# A nanobody against Deferribacter holo-[acyl-carrier-protein] synthase

The target is holo-[acyl-carrier-protein] synthase from Deferribacter, or possibly one domain of it. Its site is mostly helical, with strand and loop residues, and mixes hydrophobic side chains with many lysines.

Target sequence: MLGCDIIEISRIKKAYLKYGEKFLDKILSNTEKKIFMEKEGSKYFYLAGRFAAKEAVVKCEDKKILSYTNIEILNSKTGKPFVKIKGVVRDDLKISISHSKDYAIAVCAKL

Starting nanobody: QVQLQESGGGLVQPGGSLRLSCAASGTDFNDFGAGWYRQAPGKERELVASISFNGELKYAESVEGRFTISRDNVKNTLYLQMNSLKPEDTAMYYCRDELFESWGQGTQVTVSS

Co-folded model of the target and the binder:
């Protein structure tokens, strides 16, 4: 099963600047919010990448997940992203995130 | 303060059509997701149709192909076009803003001869 999503980074930035933490609370888990808050120049790349990754996961799970905050996209010690859903690591879900200047894209594969 | 006002409900015969509207203030439907929900007497409120932040549409299986959700960016209004209405579509229909999780007061749709 495959899921994919793409988002303009500027849309994410505008929504964050308009709604602040209310917007973050709809997308990021508490752990991910801490990571976001530690960033400076790359925080909108991070936020857009996580949004795209969570959408890709939702599509990969046949839209059965109702909340983005139940999906965590974290990095291992080696820097590889991995997925937790409701606190459970999903090794059967592989995720890849990429950015350009203006866009974030993510792909999720369920093996 | 988020304010949502539904309109366009009414009594219609089976096979008929209605268009529901939801006017919003204090939120912008283009800045996150929004949806239409319905509640029949004695039942739980259920999702009918939604549009996500990135424009992805979702429909309840019972209405897919008959109902169309849309939004008007200029008027800040969410629509539900309901075609080929059936008696089982009878319910109170609610608009919801998904960012603030706010509800409107509802508009009644009754499908009966």
């Amino acid at each position: 099963m495959l899921g994919c999503d793409i988002i303009e980074i500027s849309r994410i930035k505008k929504a964050y600047l308009k709604y602040g933490e209310k917007f973050l609370d709809k997308i990021l888990s508490n752990t991910e919010k801490k990571i976001f808050m530690e960033k400076e120049g790359s925080k909108y790349f991070y936020l857009a990448g996580r949004f795209a990754a969570k959408e890709a996961v939702v599509k990969c799970e046949d839209k059965k997940i109702l909340s983005y905050t139940n999906i965590e996209i974290l990095n291992s010690k080696t820097g590889k992203p991995f997925v937790k859903i409701k606190g459970v690591v999903r090794d059967d879900l592989k995720i890849s995130i990429s950015h350009s200047k203006d866009y974030a894209i993510a792909v999720c594969a369920k093996l | 303060q988020v304010q949502l006002q539904e309109s366009g409900g009414g009594l219609v015969q089976p096979g008929g059509s209605l268009r529901l509207s939801c006017a919003a203030s204090g939120t912008d439907f283009n800045d996150f997701g929004a949806g239409w929900y319905r509640q029949a007497p004695g039942k739980e409120r259920e999702l009918v149709a939604s549009i996500s932040f990135n424009g992805e549409l979702k429909y309840a299986e019972s209405v897919e192909g008959r109902f169309t959700i849309s939004r008007d960016n200029v008027k800040n209004t969410l629509y539900l076009q309901m075609n080929s209405l059936k008696p089982e579509d009878t319910a109170m229909y609610y608009c919801r803003d998904e960012l603030f999780e706010s509800w409107g007061q509802g508009t009644q749709v009754t499908v009966s001869s």

All structures and binding effects here are computed, and however plausible, none has been measured. Numbering is sequential along each chain, not by an antibody scheme. Mutations are always in the binder, and each variant is built on and compared with the baseline, the best design so far.

## The CDR loops and the target's helices

The first variant combines p.Asp31Ser in CDR1 with p.Phe53His and p.Asn54Gln in CDR2, and is predicted to bind worse. In the baseline, Asp31 forms a salt bridge with target Lys18, Phe53 rests against target Ile7, Ile12, Phe23 and Phe51, and Asn54 hydrogen-bonds to target Asp5. The variant cannot be placed reliably, so its new contacts are unknown.

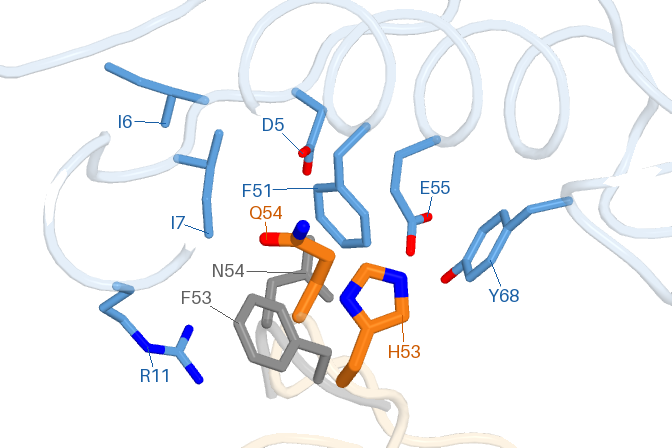
p.Phe53His and p.Asn54Gln laid onto the baseline pose near target Asp5, Ile7 and Phe51, with old side chains gray, new ones orange and target residues blue. In every panel, a dashed line is a polar contact in that particular model; only those that persist from model to model count as bonds in the text.

On its own, p.Phe53Asp is disfavored by the calculation. No dependable pose emerges, but a carboxylate is probably a poor occupant of the hydrophobic patch that the ring covers.

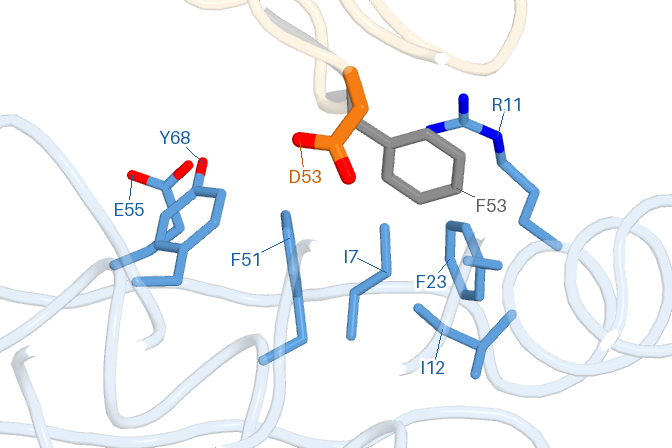
p.Phe53Asp laid onto the baseline pose near target Ile12, Phe23 and Phe51.

Together, p.Asp31Ser, p.Phe32Ile and the CDR3 mutation p.Leu99Val are predicted to weaken binding greatly. Baseline Phe32 lies against target Phe23, Lys26, Ile27 and Tyr68, and Leu99 against target Tyr19 and Lys22. The new pose is uncertain, though smaller side chains may cover these surfaces poorly while serine gives up the salt bridge.

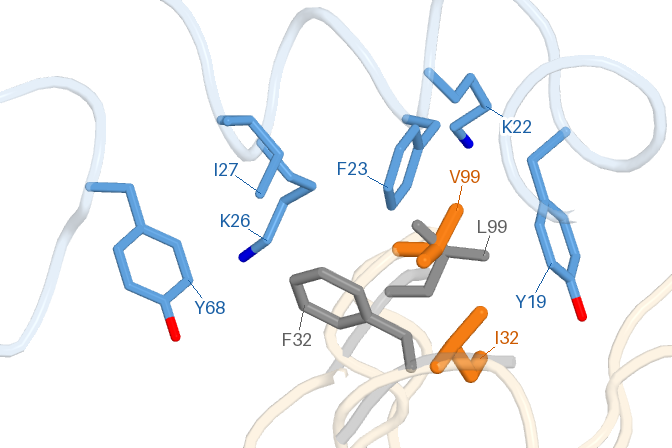
p.Leu99Val and p.Phe32Ile beside target Tyr19, Phe23 and Ile27.

The combination of p.Ser52Trp, p.Glu56Gln and p.Glu98Trp is computed to be unfavorable. In the baseline, Ser52 grazes target Glu55, Glu56 pairs with target Lys59, and the Glu98 backbone hydrogen-bonds to target Lys26. Two bulky indoles may be hard to accommodate, but no trustworthy pose confirms this.

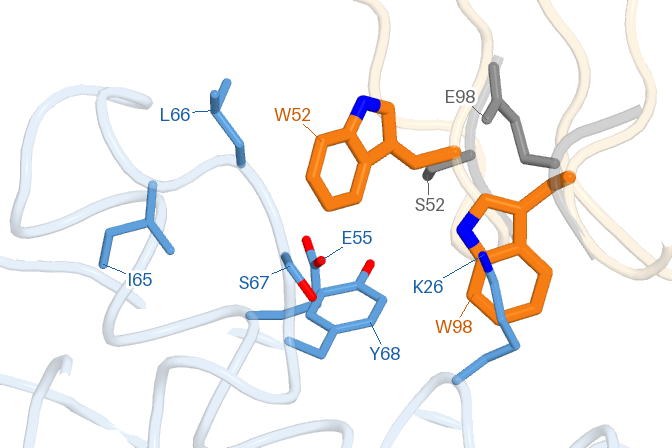
p.Glu98Trp and p.Ser52Trp near target Lys26, Glu55 and Tyr68.

The single mutation p.Asp31Tyr is predicted to bind worse. Aspartate both pairs with target Lys18 and hydrogen-bonds to target Tyr19. The variant's placement is unresolved, but a neutral ring cannot make the salt bridge, which suggests that this small acid matters.

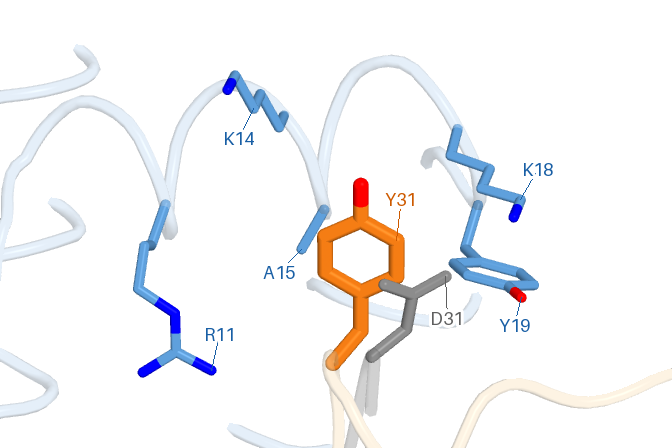
p.Asp31Tyr beside target Lys18 and Lys18's neighbor Tyr19.

The calculation disfavors p.Phe53Leu with p.Phe100Trp. Baseline Phe100, in CDR3, leans on target Tyr19 and Lys22. Both positions stay hydrophobic, so shape may be the difficulty, although the pose is too uncertain to tell.

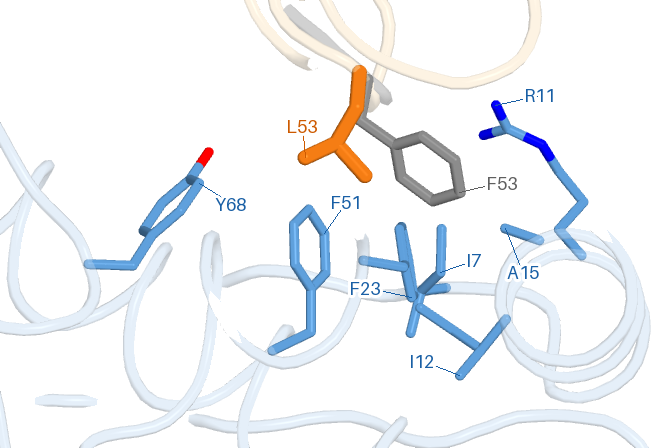
p.Phe53Leu laid onto the baseline pose near target Ile12, Phe23 and Phe51.

## CDR2 at the target's charged edge

The CDR2 pair p.Glu56Asn and p.Lys58Arg is predicted to strengthen binding greatly. Glu56 has a salt bridge to target Lys59 but sits close to the like charge of target Asp5, whereas neutral Asn56 hydrogen-bonds to target Asp5 and Glu55. Lys58 only brushes target Lys63 and Leu66, while Arg58 contacts target Val58 and hydrogen-bonds to the backbone of target Ile65. Relieved repulsion and new hydrogen bonds may both contribute. This variant becomes the baseline.

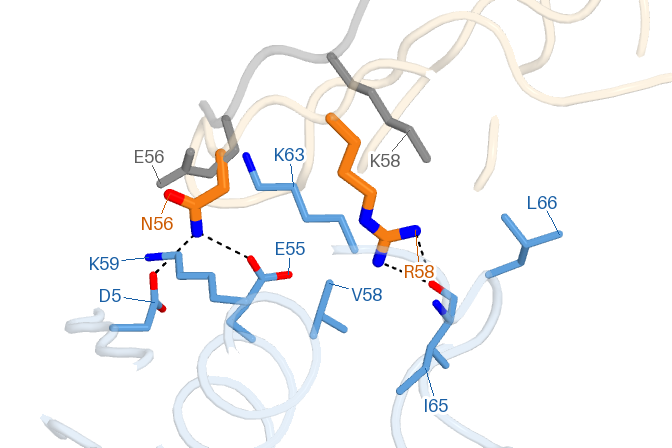
p.Lys58Arg and p.Glu56Asn near target Asp5, Glu55 and Ile65.

A variant with p.Asn56Glu, p.Leu99Ile and p.Glu101Ile is predicted to bind far worse. It restores the acid that sat near target Asp5, reshapes the side chain facing target Tyr19, and removes the salt bridge from Glu101 in CDR3 to target Lys26. With no reliable pose, the costs cannot be separated.

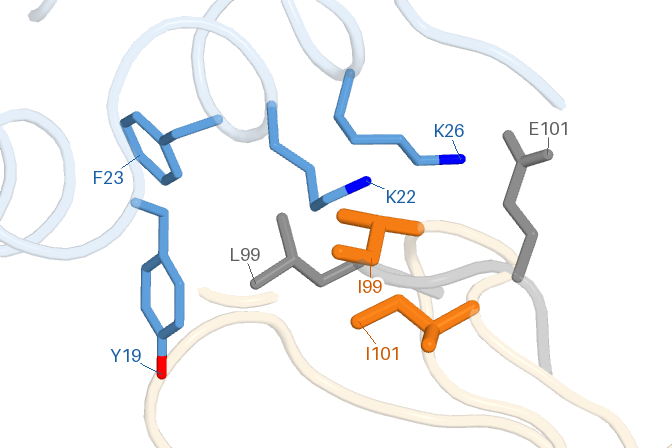
p.Leu99Ile and p.Glu101Ile laid onto the baseline pose near target Tyr19 and Lys26.

## CDR1 and CDR3 facing the target's lysines

Combining p.Asp31Gly, p.Phe100Trp and p.Glu101Arg is strongly disfavored by the calculation. The acids that pair with target Lys18 and Lys26 are both gone, and the ring beside target Tyr19 grows. Arginine might also repel the lysines, though the variant's position is undetermined.

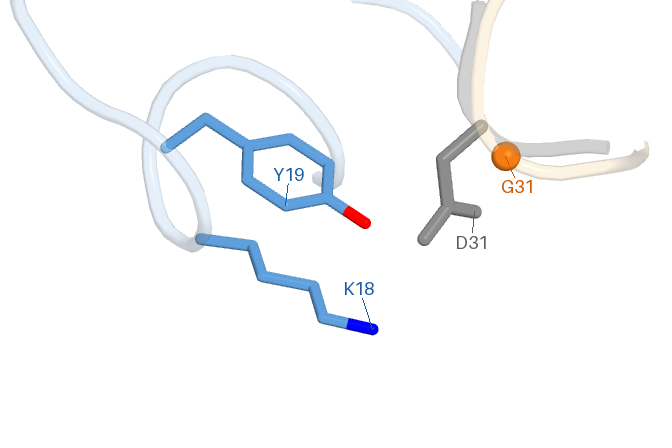
p.Asp31Gly beside target Lys18 and Tyr19.

The pair p.Asp31Asn and p.Ser52Gly is predicted to weaken binding. Asn31 still touches target Tyr19 but loses the hydrogen bond to it and the salt bridge to target Lys18. Gly52 keeps none of serine's light contacts, and Arg58 loses its bond to target Ile65. Since asparagine is close to aspartate in size, the missing charge is a plausible cause.

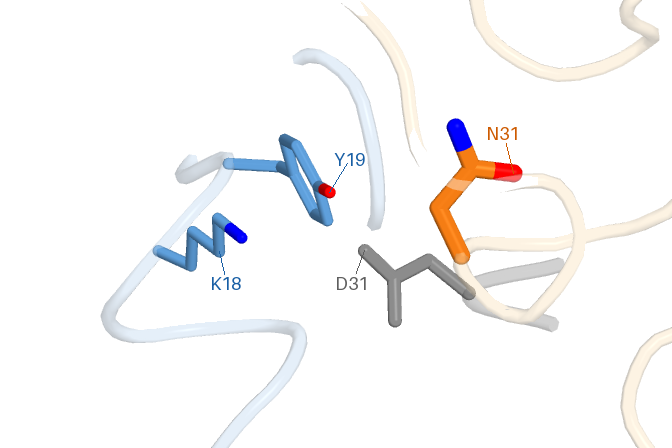
p.Asp31Asn beside target Lys18 and Tyr19.

## CDR2 beside the target's strand

With p.Asn56Phe, predicted binding is essentially unchanged. The ring trades hydrogen bonds to target Asp5 and Glu55 for packing against target Lys59 and Lys63. Being uncharged may therefore matter more here than any particular bond. The baseline keeps Asn56.

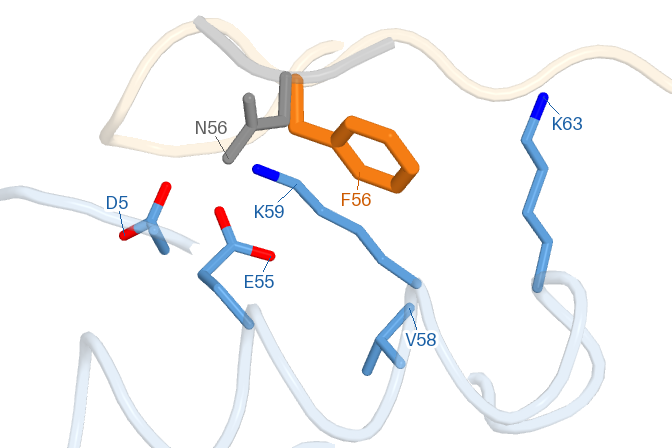
p.Asn56Phe near target Asp5, Lys59 and Lys63.

Next, p.Asn54Ser is favored by the calculation. Serine retains the hydrogen bond to target Asp5 and contact with target Phe51, but gives up asparagine's contacts with target Ile6 and Ile7. Nearby, Asn56 gains packing on target Lys59 and Phe53 leaves target Ala15. The contacts do not clearly explain the gain, though a smaller side chain may fit more easily. Ser54 joins the baseline.

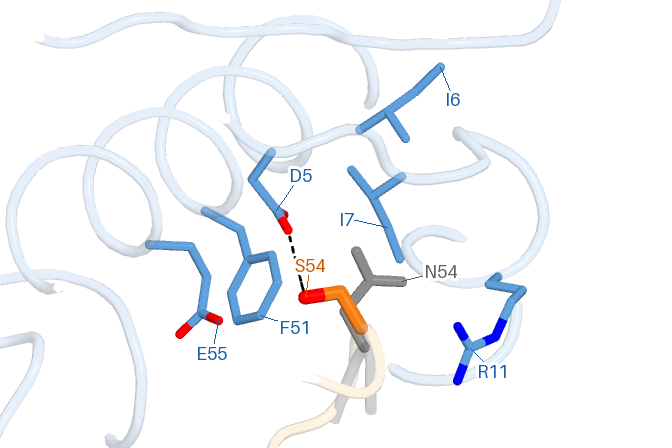
p.Asn54Ser near target Asp5, Ile7 and Phe51.

## The hydrophobic patch and its borders

Introducing p.Asn30Tyr in CDR1 with p.Leu99Tyr is computed to be unfavorable. Tyr30 adds packing and a hydrogen bond to the existing backbone bond with target Arg11, and Tyr99 adds hydrogen bonds to target Phe23 and Lys26. However, Phe32 loses target Phe23 and Ile27, and Phe53 also loses target Phe23. The new contacts seem to come at the expense of central packing.

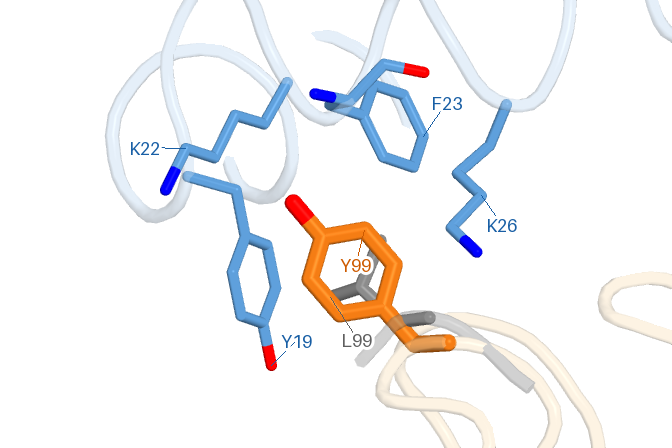
p.Leu99Tyr beside target Tyr19, Phe23 and Lys26.

In CDR2, p.Leu57Lys with p.Arg58Asn is computed to be roughly neutral. Position 57 drops its backbone hydrogen bond to target Lys63. Asn58 still touches that lysine but lacks arginine's bonds to the backbone of target Lys63 and Ile65. These loop bonds appear dispensable in this combination, and the baseline stands.

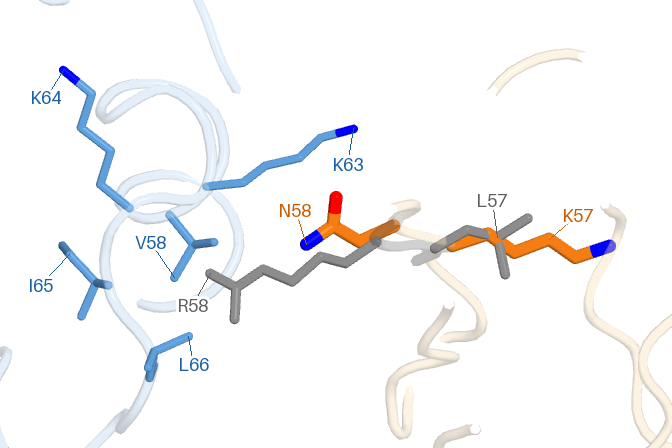
p.Arg58Asn and p.Leu57Lys near target Lys63 and Ile65.

The variant carrying p.Asn30His, p.Phe53Met and p.Glu101Asp is predicted to bind better. His30 adds packing and a hydrogen bond at target Arg11, as tyrosine did. Flexible Met53 gives up target Ile7 but still covers target Arg11, Ile12, Phe23 and Phe51, and Asp101 preserves the salt bridge to target Lys26. The gain may come from engaging target Arg11 while the patch stays covered, but no mutation is tested alone. All three enter the baseline.

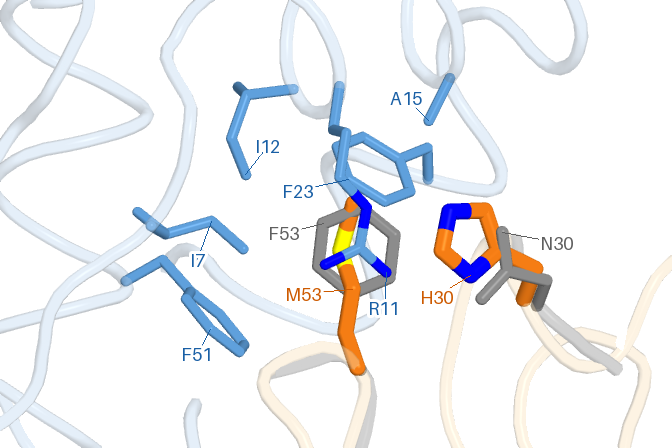
p.Phe53Met and p.Asn30His near target Arg11, Ile12 and Phe23.

The set p.Phe32Lys, p.Leu99Pro and p.Asp101Thr is computed to be highly unfavorable. Lys32 abandons phenylalanine's contacts for target Tyr19, Pro99 touches only target Lys26, and Thr101 loses the salt bridge. His30 also loosens its hold on target Arg11. Gains elsewhere, including a salt bridge from binder Asp28 to target Lys18, apparently cannot replace the lost packing and charge pairing.

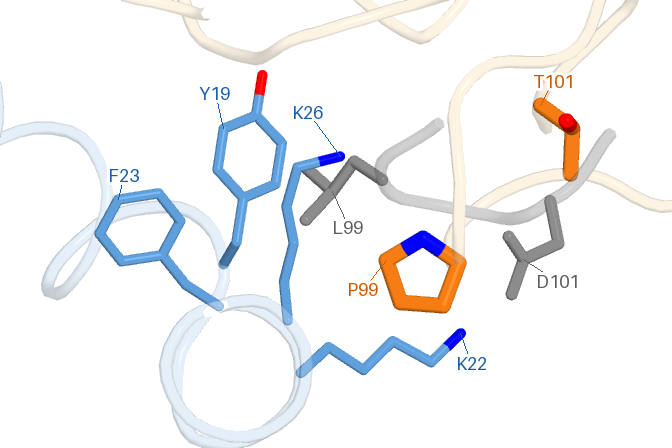
p.Leu99Pro and p.Asp101Thr near target Tyr19, Phe23 and Lys26.

In CDR3, p.Glu98Gln with p.Leu99Met makes little predicted difference. Position 98 bonds to target Lys26 through its backbone, which glutamine preserves, and methionine covers target Tyr19, Lys22 and Phe23 as leucine does. Neither is carried forward.

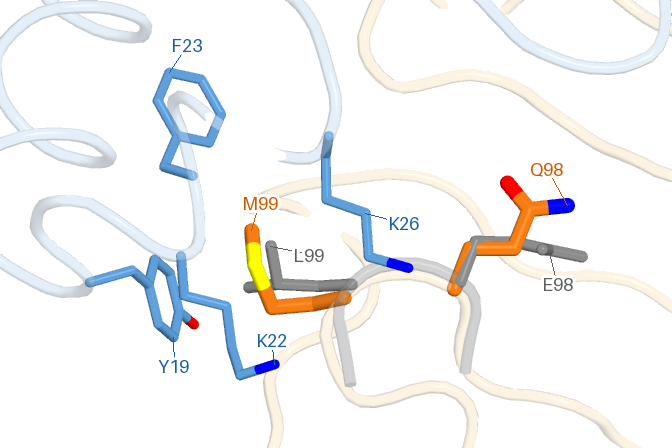
p.Leu99Met and p.Glu98Gln near target Tyr19, Lys22 and Lys26.

The calculation strongly disfavors p.Met53Arg with p.Arg58Glu. The pose shifts, and Arg53 leaves methionine's hydrophobic contacts to pair with target Asp5, ending up near the like charge of target Arg11. Glu58 makes no lasting contact, while His30 loses packing on target Arg11 and Asp31 on target Tyr19. New salt bridges seem poor compensation for uncovering the patch.

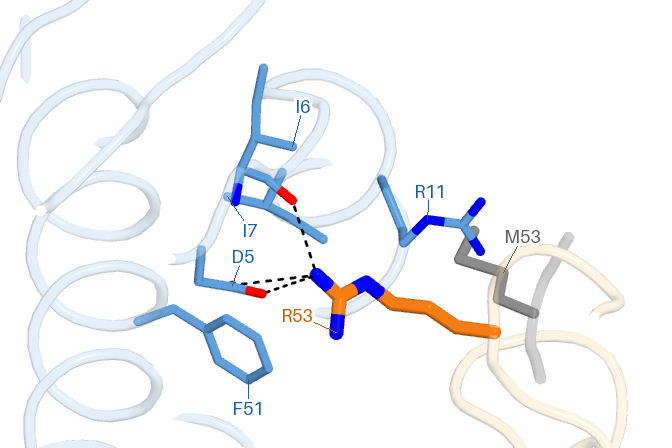
p.Met53Arg near target Asp5, Ile7 and Arg11, with the old binder laid onto the new pose.

## The whole interface

The best design carries p.Asn30His, p.Phe53Met, p.Asn54Ser, p.Glu56Asn, p.Lys58Arg and p.Glu101Asp. It is predicted to bind far better than the starting nanobody, with a confidently modelled interface.

Final nanobody: QVQLQESGGGLVQPGGSLRLSCAASGTDFHDFGAGWYRQAPGKERELVASISMSGNLRYAESVEGRFTISRDNVKNTLYLQMNSLKPEDTAMYYCRDELFDSWGQGTQVTVSS

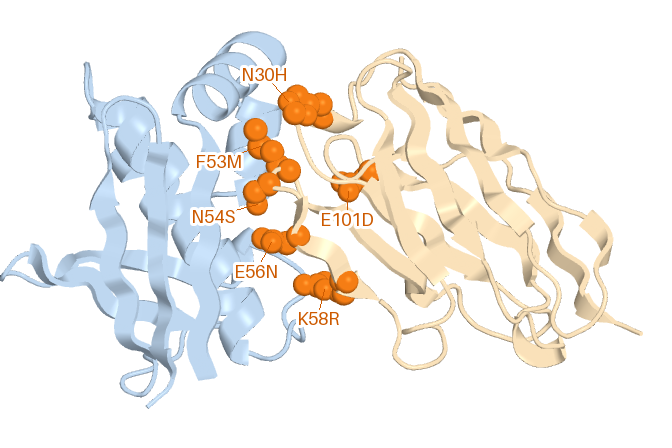
The final complex, with the target pale blue, the binder pale orange and side chains that differ from the start as orange spheres.

## What this target wants from a binder

The predictions favor hydrophobic cover around target Phe23, supplied by binder Phe32, methionine or phenylalanine at 53, and leucine or methionine at 99, with Phe100 against target Tyr19. They favor acids at binder positions 31 and 101, facing target Lys18 and Lys26. Near target Asp5 and Glu55, they favor a small serine at 54 and an uncharged residue at 56. His30 against target Arg11 and Arg58 along the target loop belong to favored combinations, but their individual value is unresolved.

The calculations argue against charged residues at 32 or 53, an acid at 56, loss of either acid facing the lysines, and bulky additions that disturb central packing. Most of these warnings come from combined mutations, and the most direct evidence is against aspartate at 53 and tyrosine at 31.